Mutations in an antibody Fv modelled against UPF0102 protein DDW86_08000

The target was UPF0102 protein DDW86_08000 from a Clostridiales bacterium. Its site comprised strand residues, adjoining loops and parts of helices, with charged and hydrophobic side chains close together. All structures and binding changes described here were predicted by computation, not observed experimentally.

Target sequence: MNQRKGENRILSTYRRELGKWGEEQACQYLIRQGYRIVYRNYRCPFGEVDIIASGEDQLVFAEVKTRTSTAFGTPAQAVNRKKQSRYRKAALCFLQDRHWKNASCRFDILEVFVRPDSSFHIHHIPNAYGV

Starting Fv: VH: QVQLVESGGGLIQPGGSLRLSCAASGFTFSKSSMSWVRQAPGKGLEWVSVITRSGLTGYADSVKGRFTISRDNSKNTLYLQMNSLRAEDTAVYYCARGRFARGYFDYWGQGTLVTVSS VL: QSALTQPPSASGSPGQSVTISCTGTSSDFGGTDLVSWYQQHPGKAPKLMIYEVSKRPSGVPDRFSGSKSGNTASLTVSGLQAEDEADYYCSSPITTDLGVVFGGGTKLTVL

Structure prediction before any mutation:
């Protein structure tokens, strides 16, 4: 009982630190692709967005999924319509806070796959929420 | 061949308003991001405001709520509406074209002087 | 107060090399390759000399070079000439308000 609680805390800490690391790699990837990071870890009552980035003429609202080689499924397959609606509402809150009406927007998924040798690969799914 | 020509500077009292214009030529204005950058006499450069090709706007904290950047793509003209002017707004104001996402300005106008004095 | 620190002055004799530093204190500056340098002669507009740390626009002579290590970016002017006497500013888009930060500027004197 107590040993399982201690192991769960260790695993939870590891996943949190891996997620933070994965988000940093995703930011660097977006910068290399010609985007500028505008905001990170945006939260509002309706949802959250991991990375908000801008190119020359559109905003990108990106969700980051960090996975090991043993992960199940793809993040795009895991996103449901209820989560997509909350994600869109969070993006709208961000735009309203900055008075950026009619901004061209795109919703992306960035999958960060970490191999056992500490190498990694980013799979960028542009416009992952359709249209 | 790129040209940026600022106008509308002058002498104004504190609390007054002034509108700057920047006439652009030699490039496709509607596809460019444009900024205002100012320089107080004897001082360094200070970014003021940006408007992107899609209409996103940003402002330095020192001018937020008092200054409004806008553009008219049909006239190839960038504007800066300056309200509630203060002595510390005294500067040469430059119009600059650049790569917004890469963070540099490759073409600058000659500047227009704004003096805010009692 | 600027988040990018430059020495207020630098000098060199004709034909020598001078390096001007630009130092940031944030991790955002340490991690970026988006650093630019501008030359400004008295009464004139700034001119882009270097972008993205080390790239030169067309028409800028190769005696102007840039580098960056950690939190310090550097502009090196080799083969100094009288016309290099000017103010030099570094800049980086390290804010969250869509803008850029400029260094405080360095006055380069050719002796």
């Amino acid at each position: 009982m107590n040993q399982r609680k201690g192991e769960n805390r260790i695993l939870s800490t590891y996943r949190r630190e891996l997620g933070k690391w994965g988000e940093e790699q995703a930011c660097q990837y977006l910068i290399r692709q010609g985007y500028r990071i505008v905001y990170r870890n945006y939260r509002c009552p309706f949802g959250e967005v991991d990375i908000i980035a801008s190119g020359e003429d559109q905003l990108v609202f990106a969700e980051v999924k960090t996975r090991t080689s043993t992960a199940f499924g793809t993040p795009a397959q895991a996103v449901n319509r209820k989560k997509q609606s909350r994600y869109r509402k969070a993006a709208l809150c961000f735009l309203q806070d900055r008075h950026w009406k009619n901004a061209s927007c795109r919703f992306d998924i960035l999958e960060v796959f970490v191999r056992p040798d500490s190498s990694f690969h980013i799979h960028h799914i542009p416009n992952a929420y359709g249209v | 061949q790129v040209q940026l020509v600022e106008s509308g500077g002058g002498l104004i009292q504190p609390g007054g308003s002034l509108r700057l214009s920047c006439a652009a030529s030699g490039f496709t204005f509607s596809k460019s991001s444009m900024s205002w950058v100012r320089q107080a006499p004897g001082k360094g450069l200070e970014w003021v405001s940006v408007i992107t090709r899609s209409g996103l706007t940003g402002y330095a904290d020192s001018v937020k709520g008092r200054f409004t950047i806008s553009r008219d793509n049909s006239k190839n003209t960038l504007y800066l509406q300056m309200n509630s002017l203060r002595a510390e707004d005294t500067a040469v104001y430059y119009c600059a074209r650049g790569r917004f996402a890469r963070g540099y300005f490759d073409y600058w106008g000659q500047g227009t002087l704004v003096t805010v004095s009692s | 107060q600027s988040a990018l620190t430059q020495p207020p002055s630098a000098s060199g004799s004709p034909g020598q090399s001078v390096t001007i530093s630009c130092t940031g204190t944030s991790s955002d500056f340490g991690g970026t390759d988006l650093v630019s340098w501008y030359q400004q002669h008295p009464g004139k507009a700034p001119k882009l000399m270097i972008y993205e740390v080390s790239k030169r626009p067309s028409g800028v002579p190769d005696r102007f070079s840039g580098s960056k290590s950690g939190n310090t970016a550097s502009l090196t002017v080799s083969g100094l000439q009288a016309e290099d006497e000017a103010d030099y500013y570094c800049s980086s888009p390290i804010t969250t308000d869509l803008g850029v930060v400029f260094g405080g500027g360095t006055k380069l004197t050719v002796l």

HC and LC denote the binder's heavy and light chains, and numbering is sequential along each chain. In the starting design, HC R53 and HC R99 formed salt bridges with target D57 and E56, respectively. HC L56 lay against target L59 and W100, while HC F100 and the LC CDR3 loop met target R36. Each mutant was made from, and compared with, the best design so far.

HC S54H + HC F100Y, within the binding region, was predicted to strongly disfavor binding. HC S54 had rested against target D57, and HC F100 against target R36, with a backbone hydrogen bond to target E56. Both replacements added bulk, but the mutant could not be placed reliably, so the cause remained unclear.

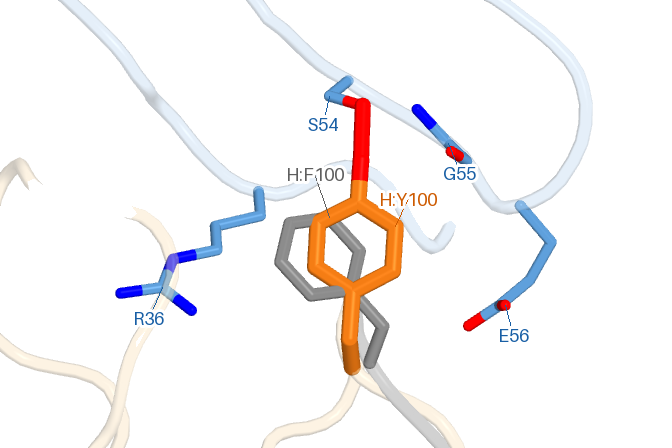
HC F100Y beside target R36, S54, G55 and E56, with the old side chain gray, the new one orange and target residues blue. Throughout, dashed lines are the polar contacts of just the one model drawn; some don't hold up in repeat predictions, and the text doesn't count them.

HC L56Q + LC P93L was expected to make the Fv much less potent at binding. Its position on the target was uncertain. A polar glutamine may have suited target L59 and W100 poorly, while losing LC P93, which only grazed target R36, may have altered its loop's shape.

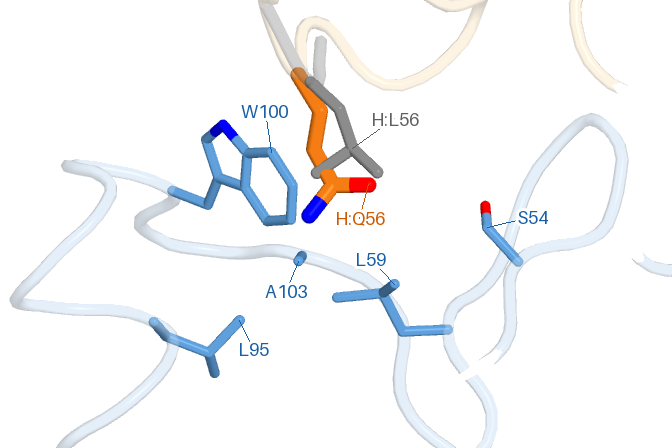
HC L56Q, overlaid on the earlier design's pose, near target S54, L59, L95, W100 and A103.

For the HC S54N + LC D28E mutant, the interface was predicted to bind better. HC N54 kept the contact with target D57, reached target A103 and S104, and hydrogen-bonded to the latter's backbone. HC S33 also gained a hydrogen bond to target E56. Neither residue at LC 28 made steady contact, so the asparagine's longer polar reach was the likelier explanation. Both mutations were carried forward.

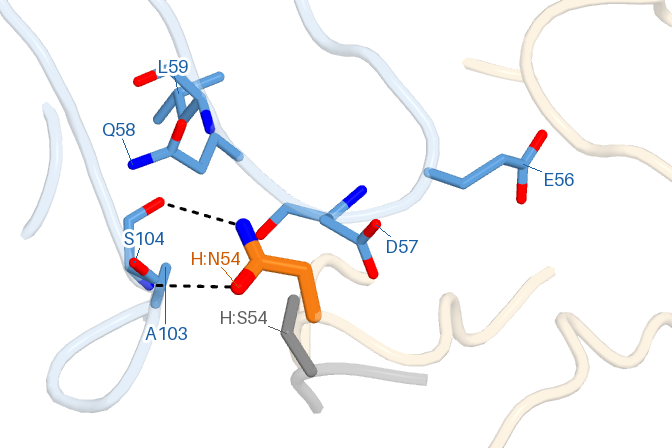
HC S54N beside target E56, D57, Q58, L59, A103 and S104.

HC G55N + LC T96F was predicted to favor binding. LC T96 had only brushed target V38, whereas the phenylalanine lay along target I37, V38, Y39 and R40 and formed a backbone-to-backbone hydrogen bond with target I37. The ring plausibly covered strand surface that threonine could not reach. HC N55 met target N102, where glycine had only skimmed target W100, and may also have contributed. This mutant became the best design so far.

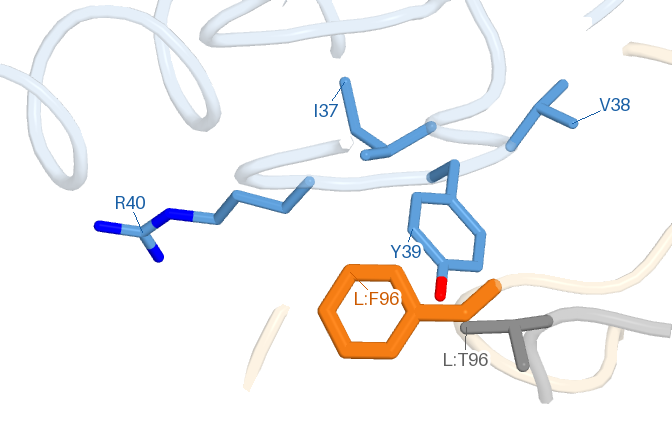
LC T96F beside target I37, V38, Y39 and R40.

HC N54R + HC L56S was expected to leave the Fv far less potent, and no dependable binding arrangement emerged. Arginine may have been too long for the asparagine's place beside target D57, A103 and S104, and serine offered little nonpolar surface to target L59 and W100.

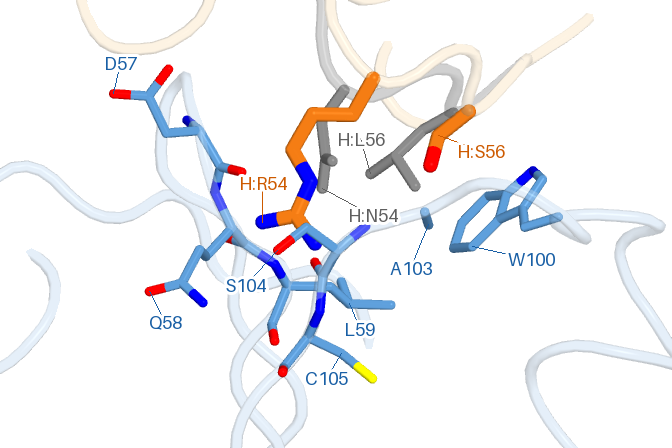
HC N54R + HC L56S, overlaid on the earlier design's pose, near target D57, Q58, L59, W100, A103, S104 and C105.

The LC P93M + LC I94Y mutant was predicted to bind much worse and could not be positioned with confidence. Both original residues had only marginal contact with target R36, so lost contacts did not explain the result. They may instead have supported the loop's conformation.

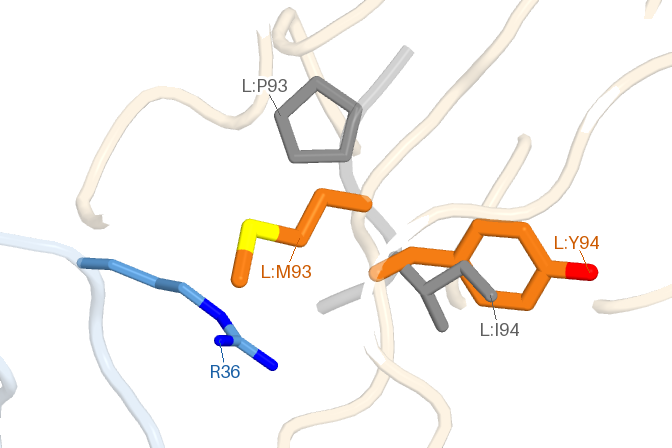
LC P93M + LC I94Y beside target R36.

HC R102K + LC F96R was computed to disfavor binding strongly. HC 102 remained peripheral, while LC R96 kept only target Y39 from the stretch the ring had covered. HC R53 lost its packing against target E56, and HC N54 left target D57 and A103. A new salt bridge between LC D97 and target R98 apparently did not compensate.

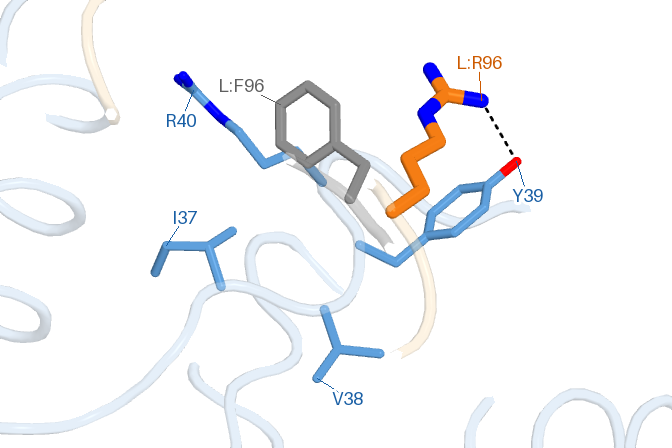
LC F96R beside target I37, V38, Y39 and R40.

HC L56F + HC F100Y was expected to reduce binding potency greatly. HC F56 retained target L59 and W100 and added target A103, while HC Y100 kept its backbone bonds and gained a hydrogen bond to target S54. However, HC N54 lost target A103 and S104. The larger residues may have displaced it, so local gains need not mean a better interface.

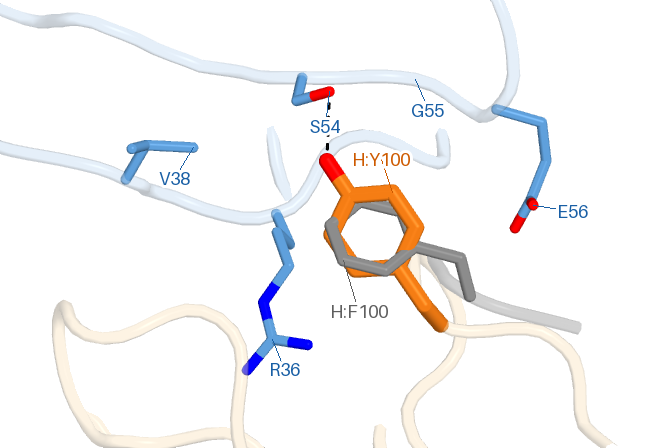
HC F100Y beside target R36, V38, S54, G55 and E56.

For HC S33N + LC G99R, the modelled interface bound worse. HC N33 turned a slight contact with target E56 into a hydrogen bond, and LC R99 preserved glycine's backbone bond to target R36. Yet HC F100 lost its backbone bond to target E56 and LC F96 left target V38, suggesting that the added bulk shifted the loops.

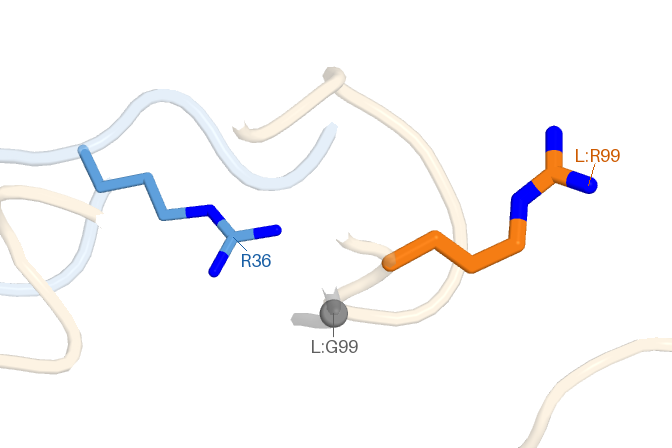
LC G99R beside target R36.

HC R99I + HC A101V + LC F96R had an essentially neutral predicted influence on binding and was not retained. HC 99 gave up its salt bridge to target E56, and LC R96 contacted only target Y39, now with a hydrogen bond. HC V101 lacked alanine's backbone bond to target E56 but extended its packing from target G55 to R36 and E56, possibly offsetting the losses. LC F96R was thus tolerable in some company.

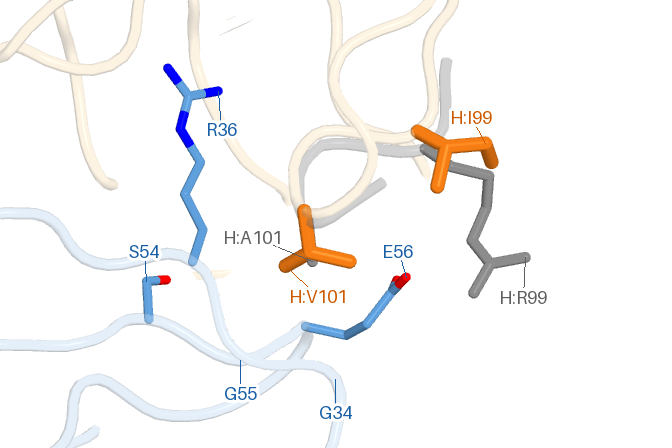
HC A101V + HC R99I beside target G34, R36, S54, G55 and E56.

HC S33R + HC R53K + HC F100L was predicted to render the Fv much less potent, with no trustworthy placement on the target. Lysine kept the charge that had paired with target D57, but not arginine's geometry. Leucine removed the ring beside target R36, and HC R33 may have crowded the space near target E56. These effects could not be separated.

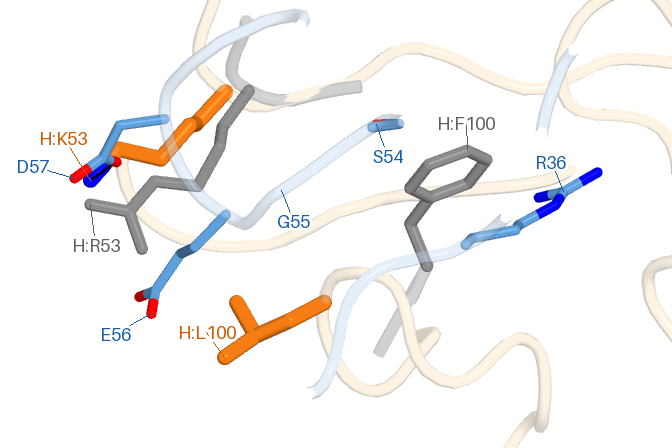
HC F100L + HC R53K beside target R36, S54, G55, E56 and D57.

The LC D97Y + LC G99E mutant was computed to bind worse. Both positions kept their backbone hydrogen bonds to target R36, and the glutamate formed no salt bridge with it. LC F96 again lost target V38, as it had when LC G99 became arginine, hinting that added bulk mattered more than charge.

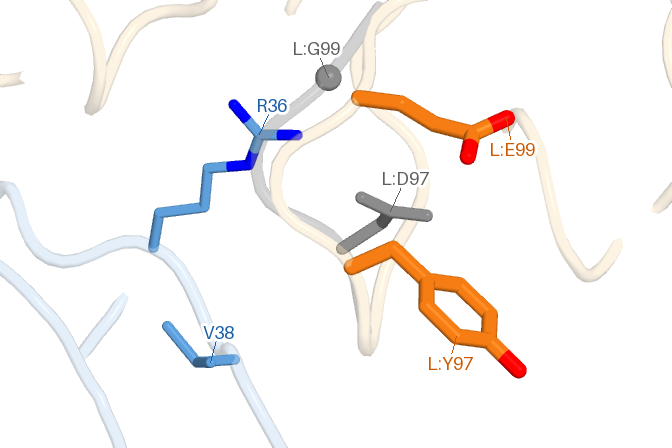
LC D97Y + LC G99E beside target R36 and V38.

HC F100L + HC A101P was predicted to be strongly unfavorable for binding. Leucine only skimmed target R36 and E56, losing the backbone bonds to both. Proline, which has no backbone NH, lay against target R36, G55 and E56 without alanine's hydrogen bond. LC CDR3 gained backbone bonds, but HC R53 and HC N54 lost packing, suggesting a poorer seating of the heavy chain.

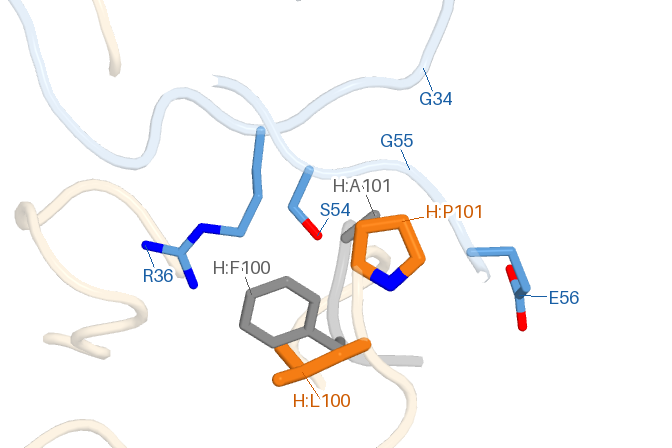
HC A101P + HC F100L beside target G34, R36, S54, G55 and E56.

HC A101Q + LC F96Y + LC L98M was expected to make the Fv more potent. Reaching further than alanine, HC Q101 lay against target Y35, R36 and E56 and hydrogen-bonded to target S54 and the backbone of target S54 and G55. LC Y96 gave up some of phenylalanine's strand contacts but stayed against target I37 and R40 and hydrogen-bonded to target E24 and R40. LC M98 reproduced leucine's contacts with target R36, V38 and W100. HC R53 added a salt bridge to target E56, although HC N54 lost target A103 and S104. The new polar contacts probably outweighed the losses, and all three mutations were carried forward.

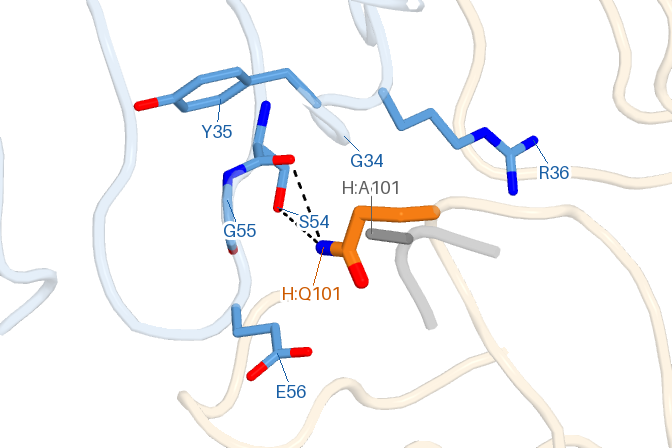
HC A101Q beside target G34, Y35, R36, S54, G55 and E56.

For HC L56F + LC G99F, predicted binding was far worse, and the complex could not be modelled reliably. Rings replaced the leucine against target W100 and the glycine bonded to target R36. Crowding was plausible, consistent with the earlier enlargements at both positions.

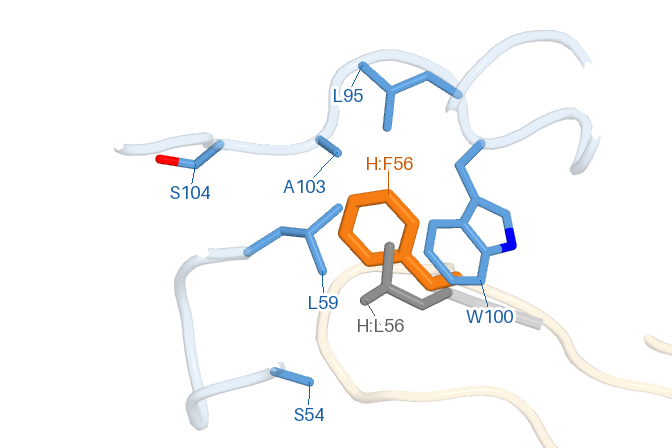
HC L56F, overlaid on the earlier design's pose, near target S54, L59, L95, W100, A103 and S104.

LC I94A + LC D97T was predicted to disfavor binding. LC 94 still only grazed target R36, and LC 97 kept its backbone bond to that residue. LC Y96, however, lost its hydrogen bond to target R40, suggesting that its neighbors helped to orient it.

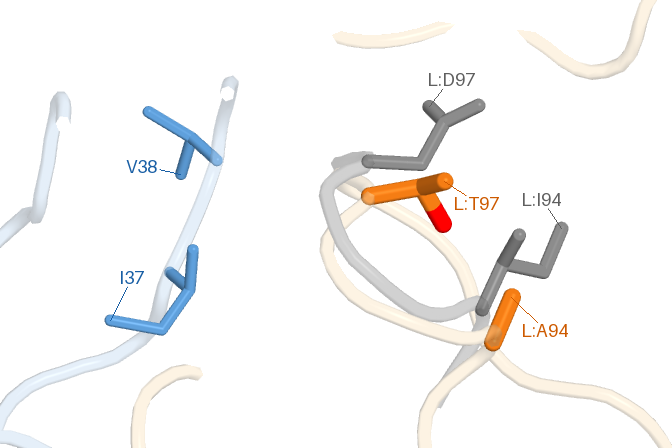
LC D97T + LC I94A beside target I37 and V38.

HC N54H + LC Y96P was expected to leave the Fv far less potent. Proline gave up the tyrosine's contacts with target E24, I37 and R40 and only brushed target V38. HC H54 exchanged target D57 for target W100 and the backbone of target E56. HC R53 lost its salt bridge to target E56 and HC T57 its backbone bond to target W100, suggesting that the whole interface had shifted.

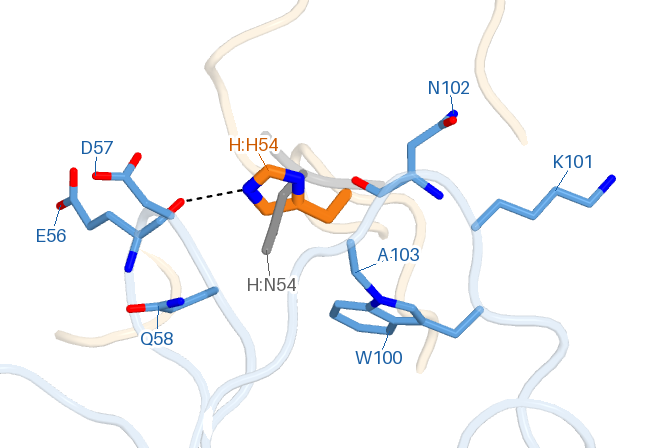
HC N54H beside target E56, D57, Q58, W100, K101, N102 and A103.

The best design overall carried HC S54N + HC G55N + HC A101Q + LC D28E + LC T96Y + LC L98M. It had a confidently modelled interface and was predicted to bind far better than the starting Fv.

Final Fv: VH: QVQLVESGGGLIQPGGSLRLSCAASGFTFSKSSMSWVRQAPGKGLEWVSVITRNNLTGYADSVKGRFTISRDNSKNTLYLQMNSLRAEDTAVYYCARGRFQRGYFDYWGQGTLVTVSS VL: QSALTQPPSASGSPGQSVTISCTGTSSEFGGTDLVSWYQQHPGKAPKLMIYEVSKRPSGVPDRFSGSKSGNTASLTVSGLQAEDEADYYCSSPITYDMGVVFGGGTKLTVL

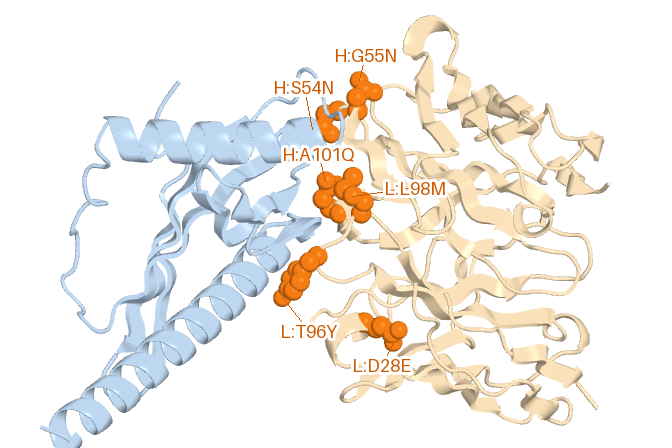
The final complex, with the target pale blue, the binder pale orange and side chains that differ from the start shown as orange spheres.

Because mutations were always combined, preferences at single positions remained inferences. The predictions favored arginine at HC 53 against the acidic target E56 and D57, with a modest amide at HC 54 beside it. They favored leucine at HC 56 against target W100, phenylalanine at HC 100 against target R36 and V38, and glutamine at HC 101 to hydrogen-bond with target S54 and G55. In the light chain, they favored an aromatic residue at LC 96 along the target strand, particularly tyrosine reaching target E24 and R40, and an aliphatic side chain at LC 98 against target V38 and W100. LC 97 to 99 held target R36 through backbone bonds, with aspartate and glycine preferred at the ends of that stretch.

The predictions argued against histidine or arginine at HC 54, polar or aromatic replacements at HC 56, tyrosine or leucine at HC 100, and proline at HC 101 or LC 96. They also disfavored added bulk at LC 99 and replacement of LC P93 or LC I94, despite how little those two touched the target.